# Substitutions in a minibinder against a Defence against restriction A C-terminal domain protein

The target is a Defence against restriction A C-terminal domain-containing protein, possibly represented here by a single domain.

Target sequence: MEWNYYDTMITVSGDCPVERGMVPPEKKNGRSKPGIEYDLVYNQPYEYTQEELLFQTYVRHKEIPESELAERGDEIRERFFSKPMPCLRASMLPKKYGWGLHFNAEGKVALIPRESEEYDRLTAGGEDELRILAAMRNNREKKA

Starting binder, 72 residues: SPDLSDFEMAELLNVISHELAHEAADRIRRETGIKRTEEEEDELHEEIRTEYLQEGFAEYMKAKAAREAARQ

Backbone model:
């Protein structure tokens, strides 16, 4: 099953606590998923689809040795994609750290800081057929 | 049409699983009394959400296979 977004902007969540793109904090031990996602996409804009970003984050977060990837990488990849994983609307990058996720026509993603002119341009509705989706909320919606 | 694609179903299940995970995490906190940091709460929520998503999608695929078998 192919699970990618095309011509889509994932906006920060409605309850995102920061007003600008922030580098995810480092963990005491190991690397966090949002930290890994940030490093991959910030340094290589429009290189990864959602599926590839999810897989590359998984490999690094689980610290799968390169020797195991070289020997059994196809098996590991097939097993990873045999079940759905949370989509990038659930990523902490747009939920907590202020990064929009822009997927181009090839389904490849870049980080767009919420305070940037590019973010405003993409969300203003002036782009050709750009789908706008908000990241999932951090807390349940409060009733009025 | 009432038939969702596998991708559309996965999107729907992502939303549903997210909401159900909040309820489950709230129940765990209430029943155990354990205080967690915000990061620990996020991790617990993500684990629960992933389980709900995968269980729901497996049920969807099982039901889909049963419908296909019944058409034969």
């Amino acid at each position: 099953m192919e699970w990618n977004y095309y011509d889509t902007m994932i906006t920060v969540s409605g309850d995102c606590p920061v007003e600008r793109g922030m580098v995810p904090p480092e963990k005491k031990n190991g690397r966090s998923k949002p930290g890994i996602e940030y490093d991959l996409v910030y340094n290589q804009p429009y290189e990864y689809t959602q599926e590839e970003l999810l897989f590359q984050t998984y490999v690094r977060h689980k610290e799968i040795p390169e020797s195991e990837l070289a020997e059994r990488g196809d098996e590991i990849r097939e097993r990873f994609f045999s079940k759905p994983m949370p989509c990038l609307r659930a990523s902490m990058l747009p939920k907590k750290y202020g990064w929009g996720l822009h997927f181009n026509a090839e389904g490849k993603v870049a980080l767009i800081p919420r305070e940037s002119e590019e973010y405003d341009r993409l969300t203003a509705g002036g782009e050709d057929e750009l789908r706008i989706l908000a990241a999932m909320r951090n807390n349940r919606e409060k009733k009025a | 049409s009432p038939d969702l694609s596998d991708f559309e179903m996965a999107e729907l299940l992502n939303v549903i699983s997210h909401e159900l995970a909040h309820e489950a995490a709230d129940r765990i906190r209430r029943e155990t009394g354990i205080k967690r940091t915000e990061e620990e709460e996020d991790e617990l929520h993500e684990e629960i959400r992933t389980e709900y998503l995968q269980e729901g999608f497996a049920e969807y695929m099982k039901a889909k296979a049963a419908r296909e078998a019944a058409r034969q």

The site consists largely of loops. It includes the target's mostly nonpolar Pro84, Met85, Pro86 and Cys87, the aromatic Trp3 and Tyr5, and basic residues such as Lys27, Lys33, Lys96, Arg131 and Arg140. The binder meets this surface with two helices.

All structures and binding outcomes here are computational predictions, and none comes from an assay. Each mutant is made from, and compared with, the best design so far, called the working design.

## 1. Glycine 56 to methionine

Predicted binding with glycine 56 to methionine roughly holds. Methionine generally suits a helix better than glycine, but neither residue at this helix 2 position keeps contact with the target. Binder Asn14 gains packing against target Pro86 without evident benefit, and Gly56 stays.

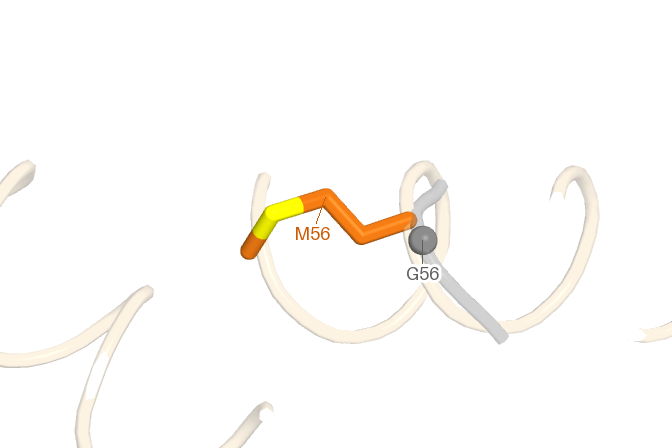
Glycine 56 to methionine is shown with the old residue gray and the new orange; target residues, blue in close-ups, are too distant to appear. Each close-up shows one of several predicted models, with close polar atoms joined by dashes; the text goes by what most predictions agree on, which may be fewer bonds.

## 2. Histidine 18 to valine

If histidine 18 is changed to valine, the binder is expected to bind about as strongly. His18, in helix 1, rests against target Met136 and hydrogen-bonds to the backbone of target Arg137. Valine loses that bond and only grazes Met136, while binder Glu11 gains contact with target Tyr5. The histidine's contacts appear dispensable, but the working design is unchanged.

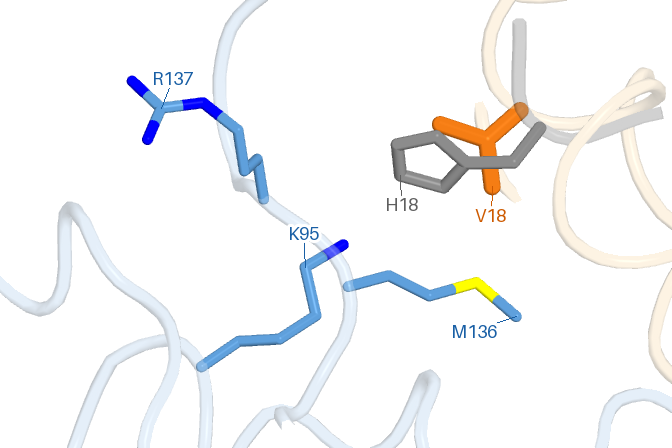
Histidine 18 to valine is shown with target Lys95, Met136 and Arg137.

## 3. Histidine 18 to tryptophan

In the prediction, histidine 18 to tryptophan leaves the complex about as stable as before. The larger ring keeps the backbone hydrogen bond and spreads across target Met136, Arg137, Asn139 and Arg140. Neither less nor more packing here seems to matter much, and His18 remains.

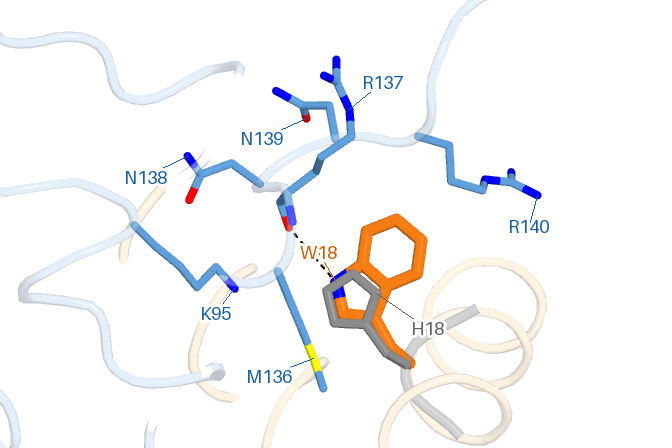
Histidine 18 to tryptophan is shown with target Lys95 and Met136 through Arg140.

## 4. Aspartate 26 to glutamate

In terms of predicted binding, aspartate 26 to glutamate is an improvement over the working design. Asp26, in helix 1, has no lasting target contact, whereas glutamate forms a salt bridge with target Arg140. Its extra methylene probably brings the same negative charge within reach. Binder His22 also gains contact with target Asn139, while binder His18 loses its bond to target Arg137. Glu26 is carried forward.

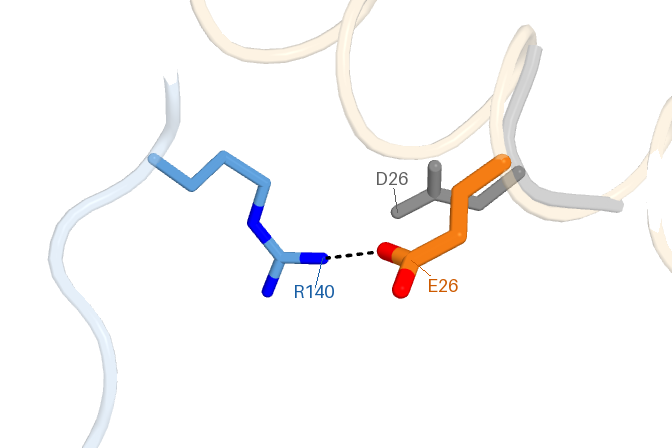
Aspartate 26 to glutamate is shown with target Arg140.

## 5. Proline 2 to glutamate

Computed binding with proline 2 to glutamate worsens. Neither residue engages the target from this loop at the binder's amino terminus, although binder His22 loses its contact with target Asn139. The contacts offer no clear explanation, and Pro2 is kept.

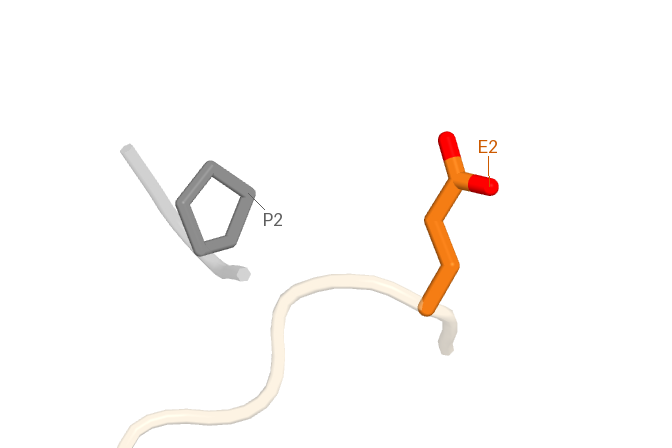
Proline 2 to glutamate is shown with the old binder overlaid on the new pose and no target residue nearby.

## 6. Asparagine 14 to tyrosine

If asparagine 14 is changed to tyrosine, the binder is predicted to bind far less strongly. Asn14, in helix 1, fits against target Pro86 and Cys87 and hydrogen-bonds to the Cys87 backbone. The mutant cannot be placed reliably on the target, so its contacts are unknown. The ring is plausibly too large for a space that suits a small amide. Asn14 stays.

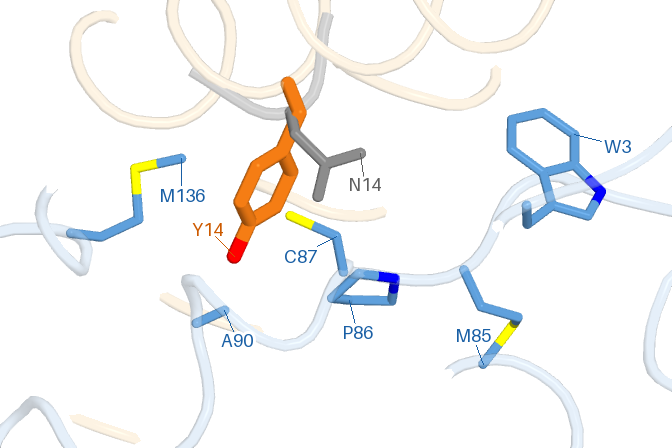
Asparagine 14 to tyrosine is shown with target Trp3, Met85, Pro86, Cys87, Ala90 and Met136.

## 7. Serine 1 to asparagine

Serine 1 to asparagine leaves the modelled stability of the complex essentially unchanged. Neither polar residue makes a persistent target contact from the terminal loop, and Ser1 is retained. Binder His22 again loses target Asn139, suggesting that this loss alone does not explain the result at position 2.

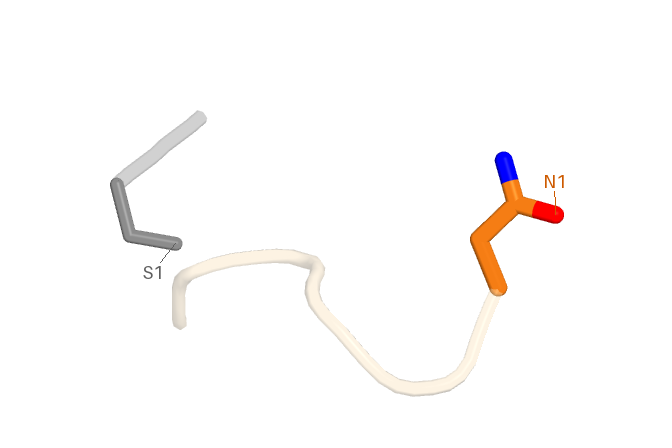
Serine 1 to asparagine is shown with the old binder overlaid on the new pose and no target residue in range.

## 8. Alanine 10 to isoleucine

For predicted binding, alanine 10 to isoleucine is a step forward from the working design. Ala10, in helix 1, touches only target Trp3, while isoleucine also reaches target Pro84. The larger hydrophobic side chain probably fills space between these two rings. Binder Asp6 loses contact with target Met1, but Ile10 joins the working design.

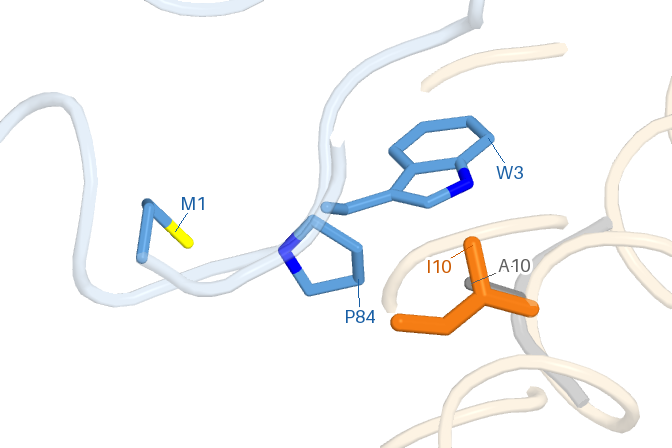
Alanine 10 to isoleucine is shown with target Met1, Trp3 and Pro84.

## 9. Leucine 53 to alanine

Modelled binding with leucine 53 to alanine worsens sharply. Leu53, in helix 2, lies across target Pro84, Met85 and Pro86, and the mutant has no dependable bound arrangement. A methyl group presumably cannot cover this nonpolar stretch, which points to leucine as a hydrophobic anchor. Leu53 is kept.

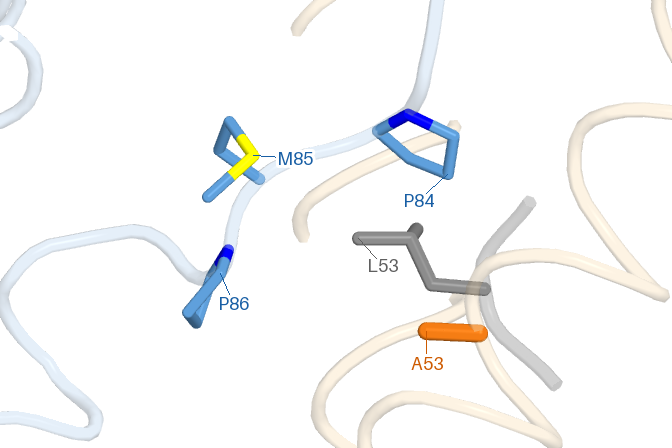
Leucine 53 to alanine is shown with target Pro84, Met85 and Pro86.

## 10. Phenylalanine 57 to leucine

If phenylalanine 57 is changed to leucine, the binder is expected to bind much less strongly. Both residues contact target Pro84 from helix 2, but in the mutant, binder Thr50 loses target Pro86 and binder Gln54 loses its hydrogen bond to the Pro84 backbone. New contacts from binder Asp6 to target Met1 and binder Glu11 to target Tyr5 do not compensate. The aromatic ring may help seat the helix along the loop, and Phe57 stays.

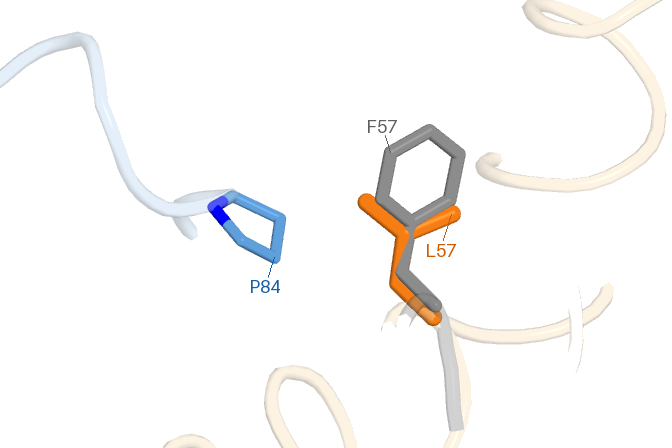
Phenylalanine 57 to leucine is shown with target Pro84.

## 11. Asparagine 14 to phenylalanine

Asparagine 14 to phenylalanine is predicted to destabilize the complex greatly. This side chain cannot reproduce the hydrogen bond to target Cys87, and the mutant's placement is uncertain. Both aromatic replacements fare poorly, though they do not separate the cost of added bulk from that of losing the amide. Asn14 remains.

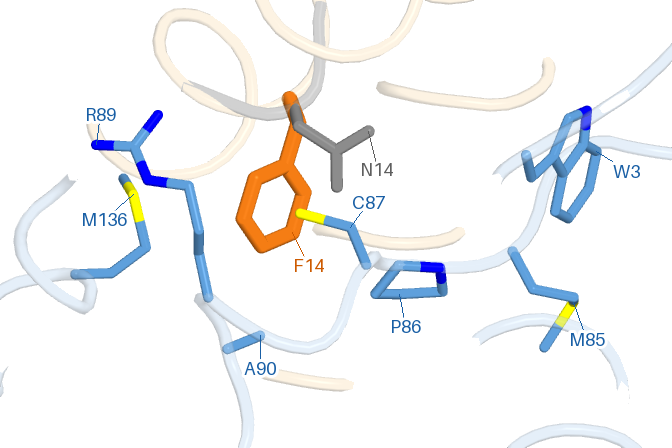
Asparagine 14 to phenylalanine is shown with target Trp3, Met85 through Cys87, Arg89, Ala90 and Met136.

## 12. Glutamate 43 to tryptophan

In terms of computed binding, glutamate 43 to tryptophan is a large step backward. Glu43, in helix 2, forms a salt bridge with target Lys27, whereas tryptophan finds no stable partner. Trading a complementary charge for an unengaged hydrophobic ring is the likely cost. Glu43 is retained.

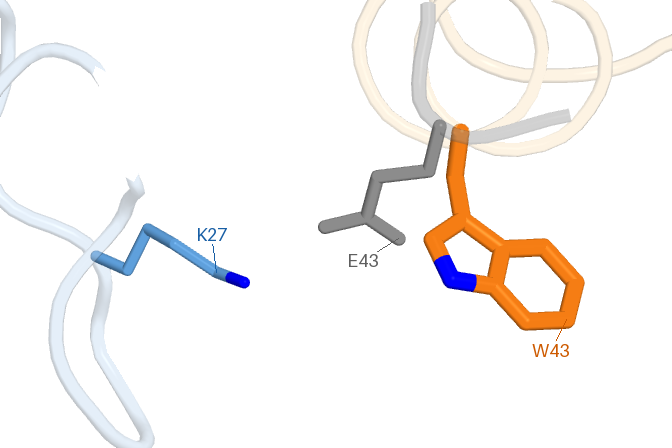
Glutamate 43 to tryptophan is shown with target Lys27.

## 13. Phenylalanine 7 to tryptophan

Predicted binding with phenylalanine 7 to tryptophan holds about level. Both rings lie against target Trp3 from helix 1, and tryptophan extends to target Asn4. Either aromatic residue seems adequate, and the working design keeps Phe7.

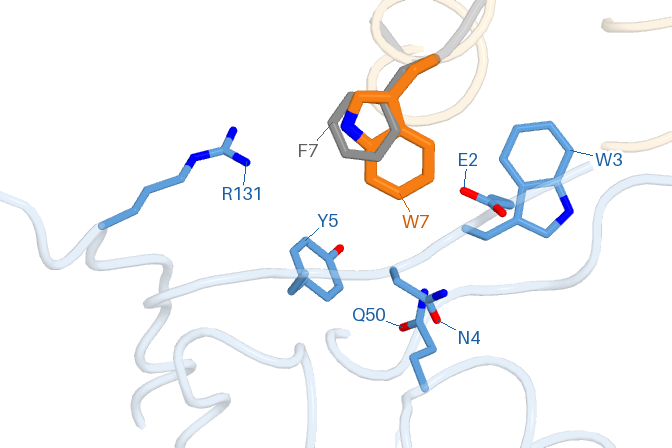
Phenylalanine 7 to tryptophan is shown with target Glu2 through Tyr5, Gln50 and Arg131.

## 14. Glutamate 19 to lysine

If glutamate 19 is changed to lysine, the binder is predicted to bind far more weakly. Glu19, in helix 1, only brushes target Arg140, and lysine makes no sustained contact. Binder His18 trades its hydrogen bond with target Lys95 for one to the target's Arg137 backbone, and binder Asn14 gains target Met136. These shifts seem small for such a loss, which may instead reflect longer-range repulsion from a basic surface. Glu19 stays.

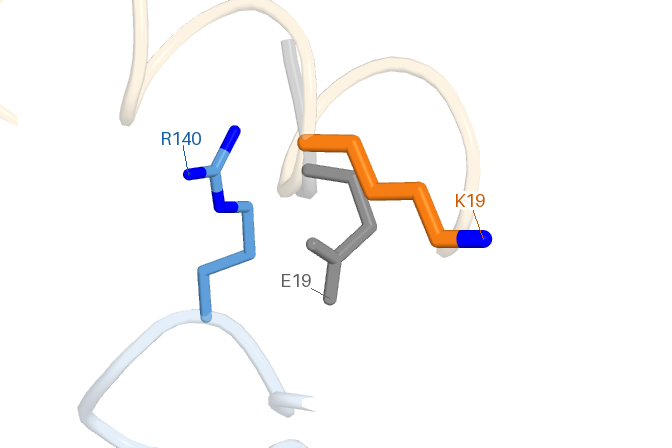
Glutamate 19 to lysine is shown with target Arg140.

## 15. Arginine 49 to glutamate

Arginine 49 to glutamate leaves the computed stability of the complex about the same. Arg49, in helix 2, sits near the like charge of target Lys95, while glutamate rests on target Pro86. Binder His18 exchanges its hydrogen bond to Lys95 for packing, and both it and binder His22 gain bonds to the backbone of target Arg137. Removing the apparent repulsion brings no net gain, and the substitution is not adopted.

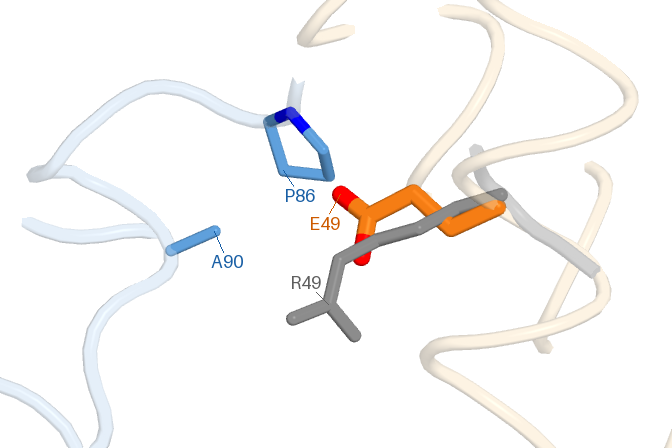
Arginine 49 to glutamate is shown with target Pro86 and Ala90.

## 16. Arginine 49 to histidine

In terms of predicted binding, arginine 49 to histidine improves on the working design. Histidine also removes the like-charge pairing with target Lys95 and contacts target Pro86. Because glutamate does both without benefit, these contacts alone do not explain the gain. A mostly neutral ring may suit the proline surface better than either charged side chain. His49 is carried forward.

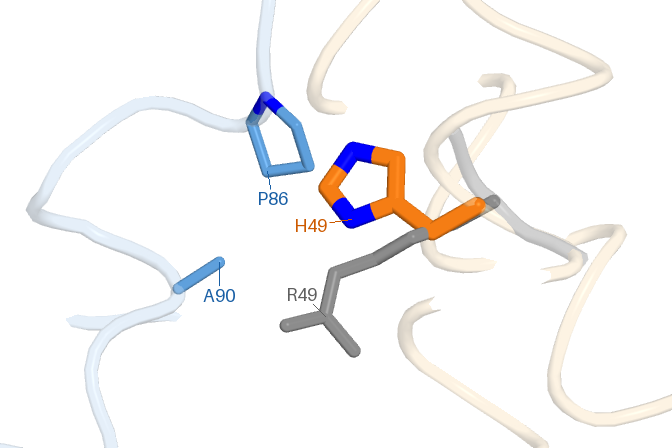
Arginine 49 to histidine is shown with target Pro86 and Ala90.

## 17. Glutamate 39 to aspartate

Modelled binding with glutamate 39 to aspartate roughly holds. Glu39, in helix 2, lies along target Lys27 and forms a salt bridge with it, whereas the shorter aspartate hardly reaches it. Binder Asp6 regains target Met1. The bridge appears expendable, perhaps because the negative charge remains nearby. Glu39 is kept.

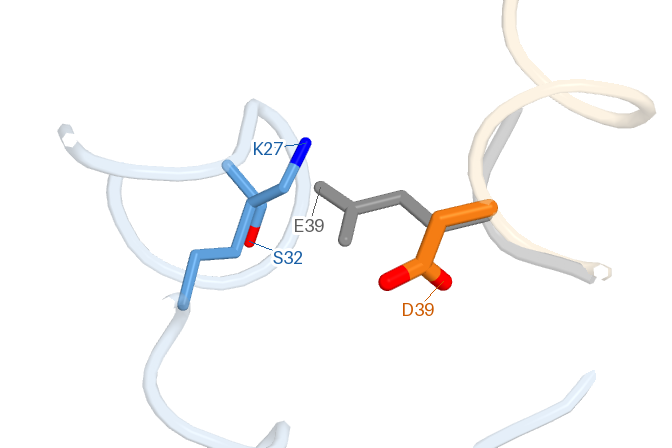
Glutamate 39 to aspartate is shown with target Lys27 and Ser32.

## 18. Isoleucine 10 to tyrosine

If isoleucine 10 is changed to tyrosine, the binder is expected to bind more strongly. In the working design, Ile10 contacts target Met1, Trp3 and Pro84. Tyrosine gives up Met1 but reaches target Cys87, and it hydrogen-bonds to target Gln50 and the backbone of target Met85 and Cys87. Its ring probably preserves the nonpolar packing while its hydroxyl satisfies nearby polar groups. Binder Phe57 gains contact with target Trp3, and binder Asn14 loses target Pro86. Tyr10 is adopted.

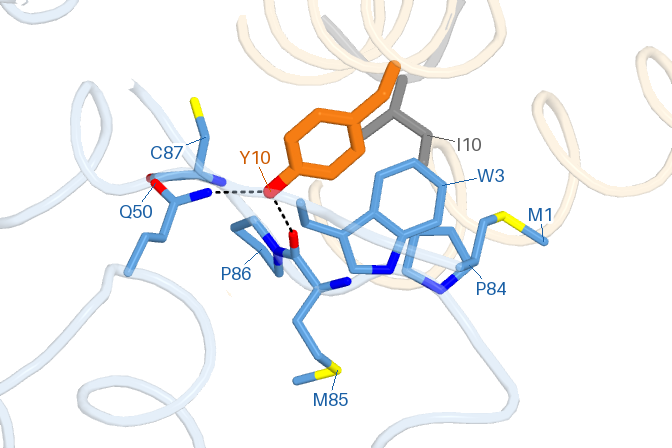
Isoleucine 10 to tyrosine is shown with target Met1, Trp3, Gln50 and Pro84 through Cys87.

## The final design and what the target favors

The best design combines alanine 10 to tyrosine, aspartate 26 to glutamate and arginine 49 to histidine. Its predicted binding is far better than that of the starting binder, and its interface is modelled with confidence.

Final sequence: SPDLSDFEMYELLNVISHELAHEAAERIRRETGIKRTEEEEDELHEEIHTEYLQEGFAEYMKAKAAREAARQ

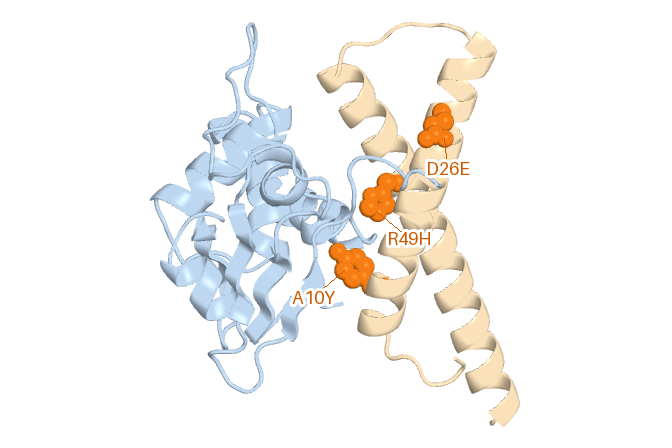
The final complex is shown with the target pale blue, the binder pale orange and the side chains that differ from the start as orange spheres.

The predictions favor a close fit around target Trp3 and the loop from Pro84 to Cys87. On the binder, this means tyrosine at position 10 for packing and hydrogen bonds, a small amide at 14, a large aliphatic side chain at 53 and an aromatic ring at 57. Histidine is preferred at 49 over arginine or glutamate.

Around this core, the predictions favor acidic binder residues facing the target's basic ones: Glu19 and Glu26 toward Arg140, and Glu43 toward Lys27, although binder Glu39 holds that salt bridge in the final model. Binder Glu11, Glu23, Glu38, Asp42 and Glu46 also form salt bridges, but their individual value is untested.

Extra bulk at binder positions 7 and 18 brings no clear predicted gain. The predictions argue against aromatic rings at 14, truncation at 53, leucine at 57, glutamate in place of Pro2, and replacing the acids at 19 and 43 with a positive charge and a bulky hydrophobic ring, respectively.